Scientist: Which surface of the target, an Rv3235 family protein from Saccharopolyspora, does this 93-residue minibinder cover?

The target sequence is MTLSLTDPVPTAEMGEPESSSAAAVAAFLGRCVFGVLSGRIPPEAVRGHLTGQALSSLLAIRLREARSPDCRLRSVHACPITRSRVEACVLVGAHRVRALVLRAEWTAGRWSCTRLSLV

The starting binder is MEFKFLSKEKINKIAKKLAEKVKKKLGLNFSKDGSHYIFAIQDDDHIFFLIRTDKGTFLVQLDKDNKPKVVNIDDKSKQKIIKDILKEVLKEQ

The predicted pose of the binder on its target:
Amino acid sequence: MTLSLTDPVPTAEMGEPESSSAAAVAAFLGRCVFGVLSGRIPPEAVRGHLTGQALSSLLAIRLREARSPDCRLRSVHACPITRSRVEACVLVGAHRVRALVLRAEWTAGRWSCTRLSLV
Amino acid sequence: MEFKFLSKEKINKIAKKLAEKVKKKLGLNFSKDGSHYIFAIQDDDHIFFLIRTDKGTFLVQLDKDNKPKVVNIDDKSKQKIIKDILKEVLKEQ
Repeated sequence: MTLSLTDPVPTAEMGEPESSSAAAVAAFLGRCVFGVLSGRIPPEAVRGHLTGQALSSLLAIRLREARSPDCRLRSVHACPITRSRVEACVLVGAHRVRALVLRAEWTAGRWSCTRLSLV
Repeated sequence: MEFKFLSKEKINKIAKKLAEKVKKKLGLNFSKDGSHYIFAIQDDDHIFFLIRTDKGTFLVQLDKDNKPKVVNIDDKSKQKIIKDILKEVLKEQ
């Protein structure tokens, strides 16, 4: 085990076990986003998993960050906010650690990234 | 088994105090809908606090000596404030 999580307010516990867990959602969407930023996945391959706003953010980040050769995925962390909303943090980078902060929401029968930023 | 230099209880206590002081000193809010929060993350070598507020998101790193470093801030005045708050919280431990 490599990590522990805290809720947005001081009570930090993982949610209940489910077939489609917050961790699984965050891992999938995090890998999609990181794959695009690292140049391994074309943006078209993940478009169906992001809203237009999140995709615009992803492309802006990609342009700004110029895909560093020593950028790597370190870990993925998730907090289930509701049954239909997950907040996730994807730690990236080799020397300088950065956080891809994403929001996933369940709408229209699927999980989508609706907000994305790099901090 | 978790290898960590701070216990989960201590990390949660630090996160709670950090949230209180960030709210007070920066006039920031943490919402009930989960849009604003603190994530506390520990790996083998570091603790990270992701602080998501209505006025910005900050990533703060602690090394094994509990020395805070804000790793993602463009605004140096907020960087100093966040560092000072975390140092204060750690001294209370």

Colleague: It covers a face of beta strands, where nonpolar target residues such as Cys89, Leu91, Val97 and Val101 lie near charged Glu87 and Arg103. All structures here, and all verdicts on whether binding improves, weakens or holds, are computed rather than measured. Each candidate is compared with the best design so far, the reference.

Scientist: What does changing the binder's tyrosine 37 to lysine do?

Colleague: Predicted affinity falls sharply. This loop tyrosine lies against target Glu87 and hydrogen-bonds to it. Lysine could in principle pair with that acid, but no reliable pose emerges, so the ring may matter in this arrangement.

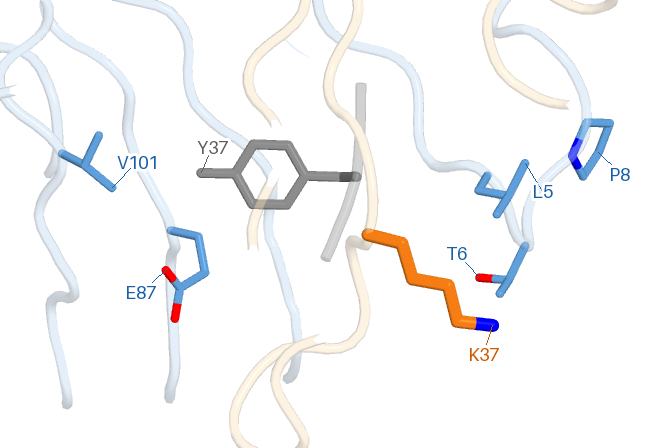
Tyrosine 37 to lysine near target Glu87, with the old side chain gray, the new one orange and target residues blue. Each close-up shows one of several predicted models, with close polar atoms joined by dashes; the description keeps to bonds found in a majority of the models.

Scientist: And arginine 52 to glutamate with leucine 59 to lysine?

Colleague: Predicted affinity is far lower, with no trustworthy pose. Arg52, on strand 2, rests on target Val101, and Leu59, on strand 3, on target Leu91, Val97 and Arg98. Either reversing a charge or putting one into a greasy patch could be responsible.

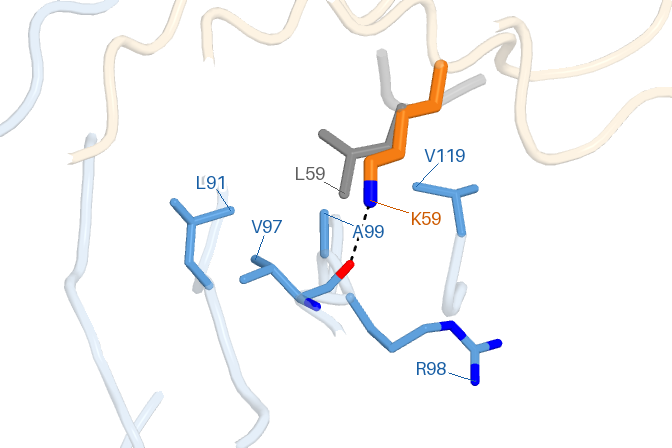
Leucine 59 to lysine near target Leu91, Val97 and Arg98.

Scientist: How about leucine 59 to phenylalanine?

Colleague: Predicted affinity rises, making this the reference. The pose shifts, and the ring keeps leucine's partners while adding target Ala99. A broader nonpolar side chain probably fills this patch better.

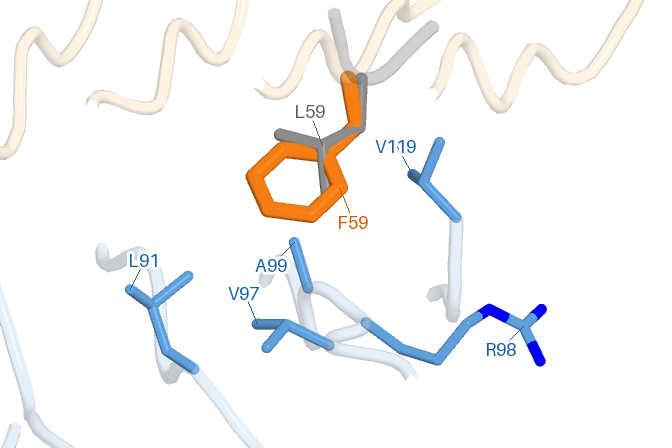
Leucine 59 to phenylalanine near target Leu91, Val97, Arg98 and Ala99.

Scientist: Lysine 8 to methionine, plus aspartate 33 to glycine?

Colleague: The pair lowers predicted affinity. Lys8, in the first helix, leans on target Met1, which methionine only grazes. Loop residue Asp33 has a backbone hydrogen bond to target Arg85, whereas glycine holds no steady contact in the shifted pose, perhaps because it loosens the loop.

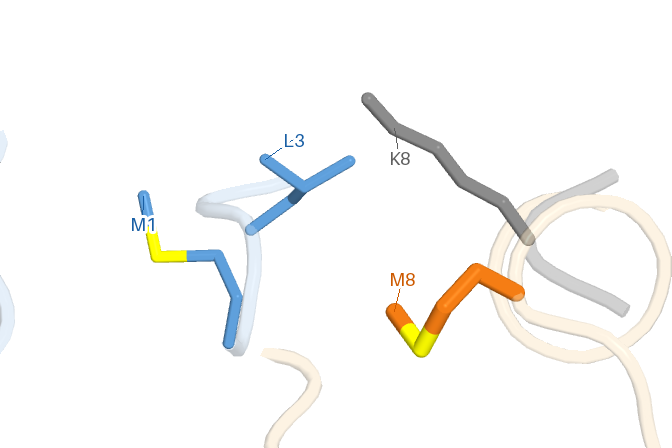
Lysine 8 to methionine near target Met1 and Leu3.

Scientist: What about alanine 40 to glutamine and isoleucine 73 to phenylalanine?

Colleague: Predicted affinity is lower. Ala40, on strand 1, brushes target Thr2 and Leu3, and loop residue Ile73 brushes target Val119. The pose moves and neither larger replacement keeps a contact, though such faint losses explain little.

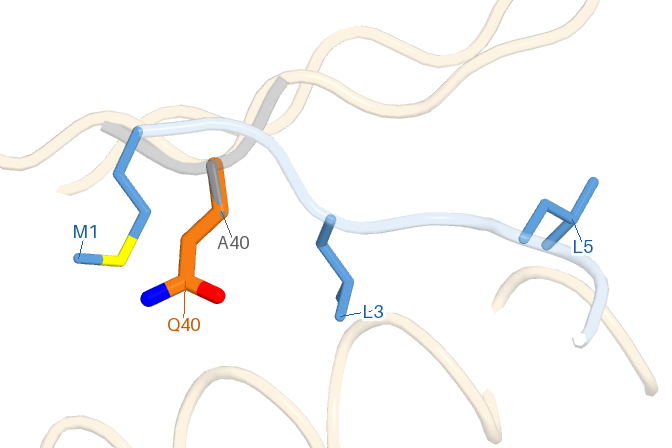
Alanine 40 to glutamine near target Met1, Leu3 and Leu5.

Scientist: Isoleucine 41 to leucine, with isoleucine 73 to valine?

Colleague: Predicted affinity falls. On strand 1, Leu41 keeps target His77, Cys89 and Leu91, while Val73 stays marginal. As the pose shifts, binder Arg52 gains a salt bridge to target Glu87, but binder Phe39 loses target His77 and Ala88. That lost packing may outweigh the bridge.

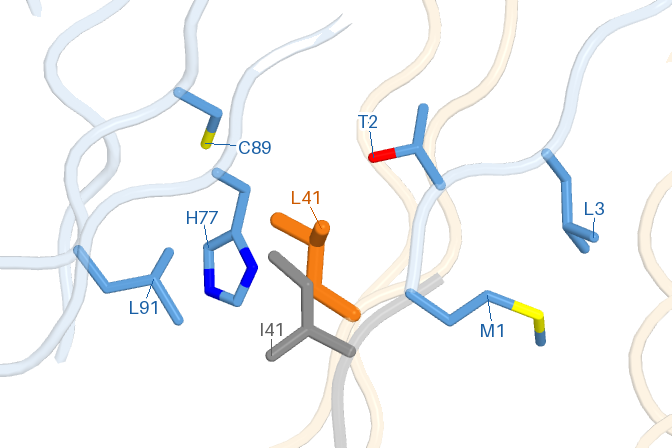
Isoleucine 41 to leucine near target His77, Cys89 and Leu91.

Scientist: Suppose we change lysine 8 to tyrosine and phenylalanine 59 to proline?

Colleague: Predicted affinity falls steeply, and no dependable pose remains. Lys8's contact with target Met1 is at stake, as is the ring's patch around target Val97. Proline lacks the backbone NH that strands use for pairing, making it a plausible, unisolated cause.

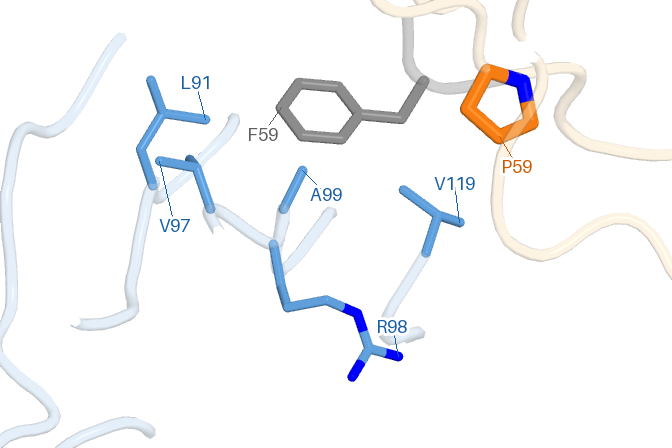
Phenylalanine 59 to proline near target Leu91, Val97 and Ala99.

Scientist: What of phenylalanine 39 to tryptophan with phenylalanine 48 to glutamine?

Colleague: Predicted affinity is higher, and both replacements enter the reference. Trp39, on strand 1, covers the same target residues, His77 to Cys79 and Glu87 to Cys89, with a larger ring. Gln48, on strand 2, merely skims target Leu91 and Val97, where phenylalanine packed.

In the shifted pose, binder Asp33, Ser35 and His36 gain contacts with target Arg115, Arg103 and Cys79 respectively. Binder Tyr37 lets go of target Glu87, and binder Leu50 of target Val101. Tryptophan may drive the gain, but neither replacement is tested alone.

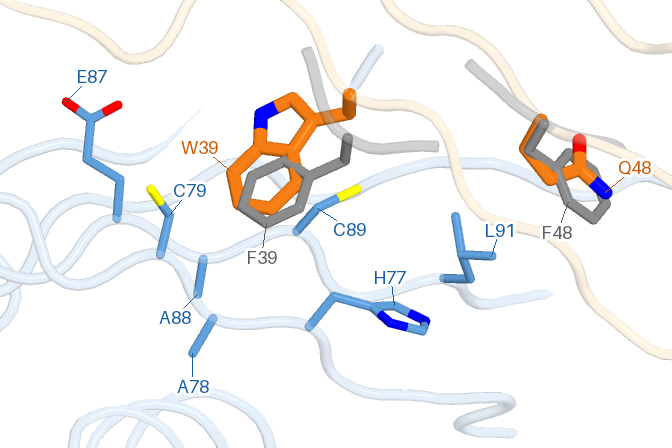
Phenylalanine 39 to tryptophan and phenylalanine 48 to glutamine near target His77, Cys79, Cys89 and Leu91.

Scientist: Then tryptophan 39 to arginine and leucine 50 to methionine?

Colleague: Predicted affinity is much lower, without a credible pose. Arginine puts a flexible, charged chain where the broad ring lay, which seems the harsher change. But Leu50, on strand 2, contacts target Cys89, Ala99 and Val119, so methionine could contribute.

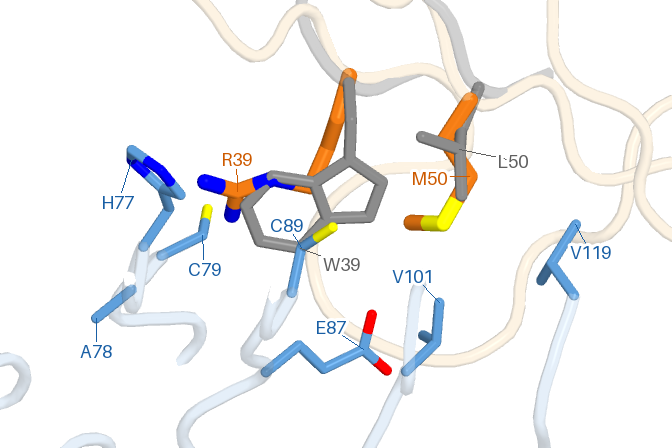
Tryptophan 39 to arginine and leucine 50 to methionine near target Cys79, Glu87 and Cys89.

Scientist: And returning phenylalanine 59 to leucine?

Colleague: That brings a large fall in predicted affinity. Phenylalanine now reaches target Val97, Arg98, Ala99 and Val119, but leucine keeps only Arg98. The pose moves, and binder Leu50 also loses target Ala99, suggesting that the ring helps seat its neighbors.

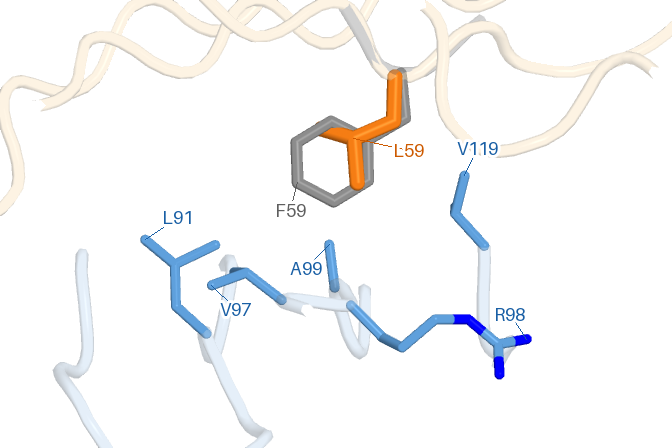
Phenylalanine 59 to leucine near target Val97, Arg98, Ala99 and Val119.

Scientist: Threonine 57 to valine?

Colleague: Predicted affinity is lower. Both sit against target Val119 from strand 3. Valine swaps a hydroxyl for a methyl, but the contacts don't explain the cost.

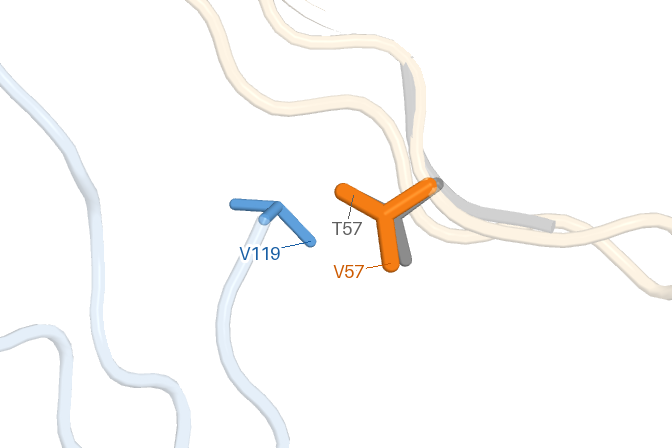
Threonine 57 to valine beside target Val119.

Scientist: How does asparagine 72 to histidine fare?

Colleague: Predicted affinity falls a long way. This loop position still touches target Val119, but the binder shifts. Its Leu50 gains target Val101 and its Gln61 bonds to target Val97's backbone, while its Asp33 loses the Arg115 salt bridge and its His36 loses target Cys79 and Glu87. The bulkier ring may unseat that other loop.

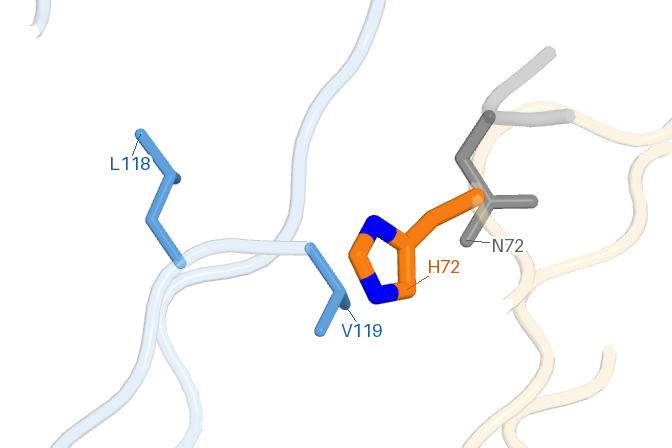
Asparagine 72 to histidine near target Leu118 and Val119.

Scientist: Aspartate 33 to tyrosine, together with serine 35 to histidine?

Colleague: Predicted affinity is far lower. Tyr33 lies on target Arg115 and makes a backbone hydrogen bond to target Arg103, but cannot form aspartate's salt bridge. His35 gives up serine's bond to Arg103 and just grazes target Ile81 and Arg85. Binder His36 also loses its backbone bond to target Glu87. Small polar groups probably suit these arginines better.

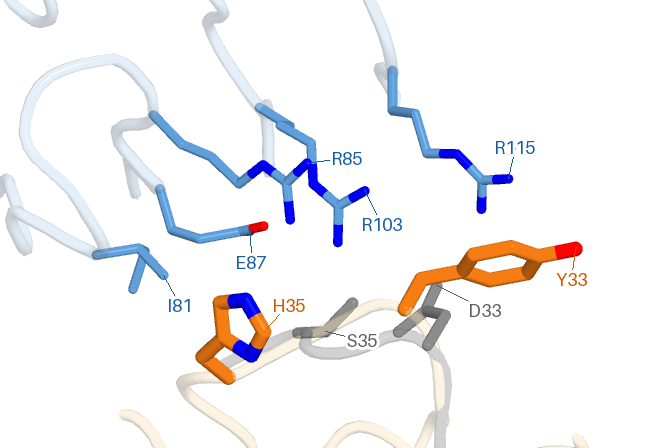
Aspartate 33 to tyrosine and serine 35 to histidine near target Arg85, Arg103 and Arg115.

Scientist: What about leucine 50 to glutamine and phenylalanine 59 to isoleucine?

Colleague: Predicted affinity falls heavily, with no convincing pose. Both original residues cover target Ala99 and Val119. Glutamine brings polarity to that nonpolar surface and isoleucine removes the ring, so both may hurt.

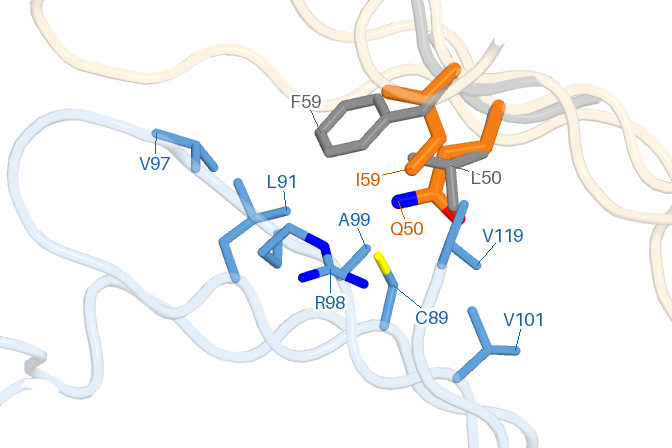
Leucine 50 to glutamine and phenylalanine 59 to isoleucine near target Cys89, Val97, Ala99 and Val119.

Scientist: And aspartate 33 to glutamate with leucine 50 to isoleucine?

Colleague: Predicted affinity is much lower. Glu33 loses the bridge to target Arg115 and scarcely reaches target Arg85. Ile50 keeps target Cys89 and Ala99 but loses Val119. The shift also costs binder Ser35 and His36 their hydrogen bonds, and binder Trp39 its contact with target Ala78. Length and branching apparently matter even when the chemistry is conserved.

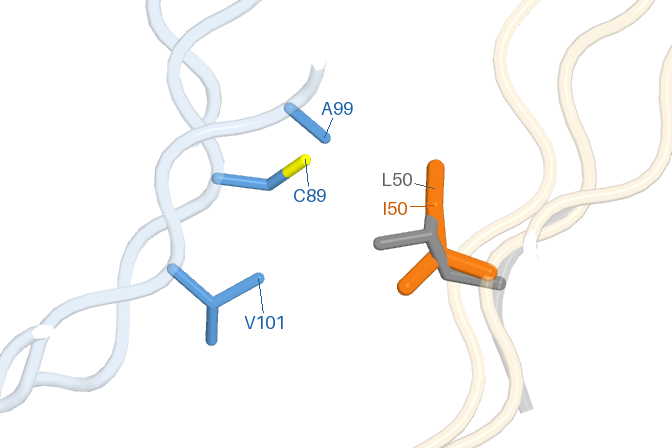
Leucine 50 to isoleucine near target Cys89, Ala99 and Val101.

Scientist: Leucine 50 to tryptophan, plus arginine 52 to isoleucine?

Colleague: Predicted affinity falls greatly. The binder adopts a different pose, with Trp50 on the target patch that Trp39 covered. Ile52 trades arginine's contacts, a salt bridge to target Glu87 and packing on Val101, for target His77, Cys89 and Leu91. The large ring may not fit the earlier arrangement.

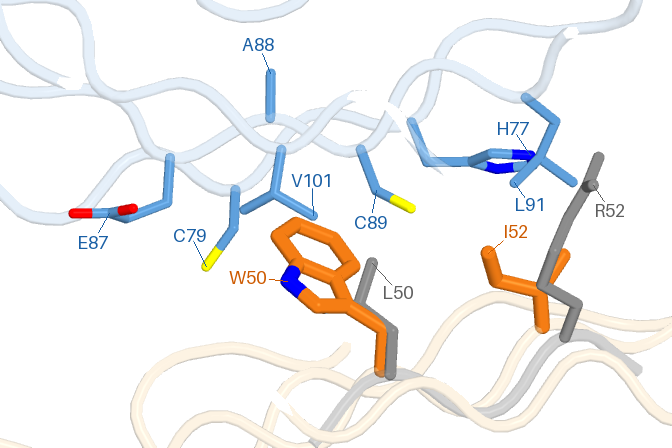
Leucine 50 to tryptophan and arginine 52 to isoleucine near target His77, Glu87, Cys89 and Leu91.

Scientist: How about tyrosine 37 to arginine and glutamine 48 to tyrosine?

Colleague: Predicted affinity rises, and this candidate becomes the reference. Position 37 has no steady contact before or after, unlike when lysine was tried. Tyr48 restores ring packing on target Leu91 and Val97, the likelier but unproven source of the gain. Binder His36 adds target Ile81, binder Leu50 trades target Ala99 and Val119 for Val101, and binder Ser35 loses its bond to target Arg103.

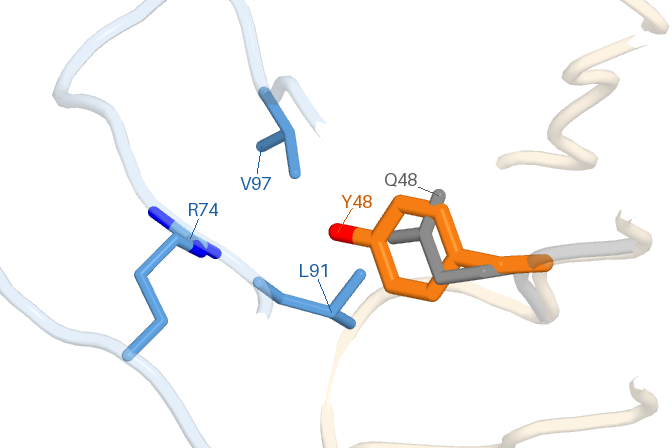
Glutamine 48 to tyrosine near target Arg74, Leu91 and Val97.

Scientist: Which design is best overall?

Colleague: That one, with far higher predicted affinity than the start and a confidently modelled interface. It carries Arg37, Trp39, Tyr48 and Phe59.

Its sequence is MEFKFLSKEKINKIAKKLAEKVKKKLGLNFSKDGSHRIWAIQDDDHIYFLIRTDKGTFFVQLDKDNKPKVVNIDDKSKQKIIKDILKEVLKEQ

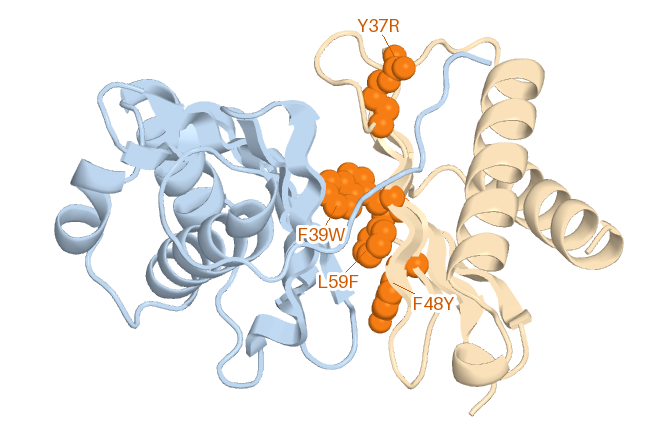
The final complex, with the target pale blue, the binder pale orange and side chains that differ from the start as orange spheres.

Scientist: So what does this target want from a binder?

Colleague: The predictions favor aromatic rings on the binder's strands: Trp39 over target Cys79 and Cys89, Tyr48 over Leu91 and Val97, and Phe59 over Val97 to Ala99. Binder Ile41 and Leu50 supply nonpolar packing alongside, while Thr57 and Asn72 meet target Val119. At the edges, they favor short acids, with binder Asp33 facing target Arg115 and binder Asp43, never varied, facing target Arg74.

They disfavor charge at binder positions 39 and 59, losing the ring at 59, and extra bulk at 33, 35 or 72. Every candidate replacing Leu50 also has lower predicted affinity, although that position never changes alone.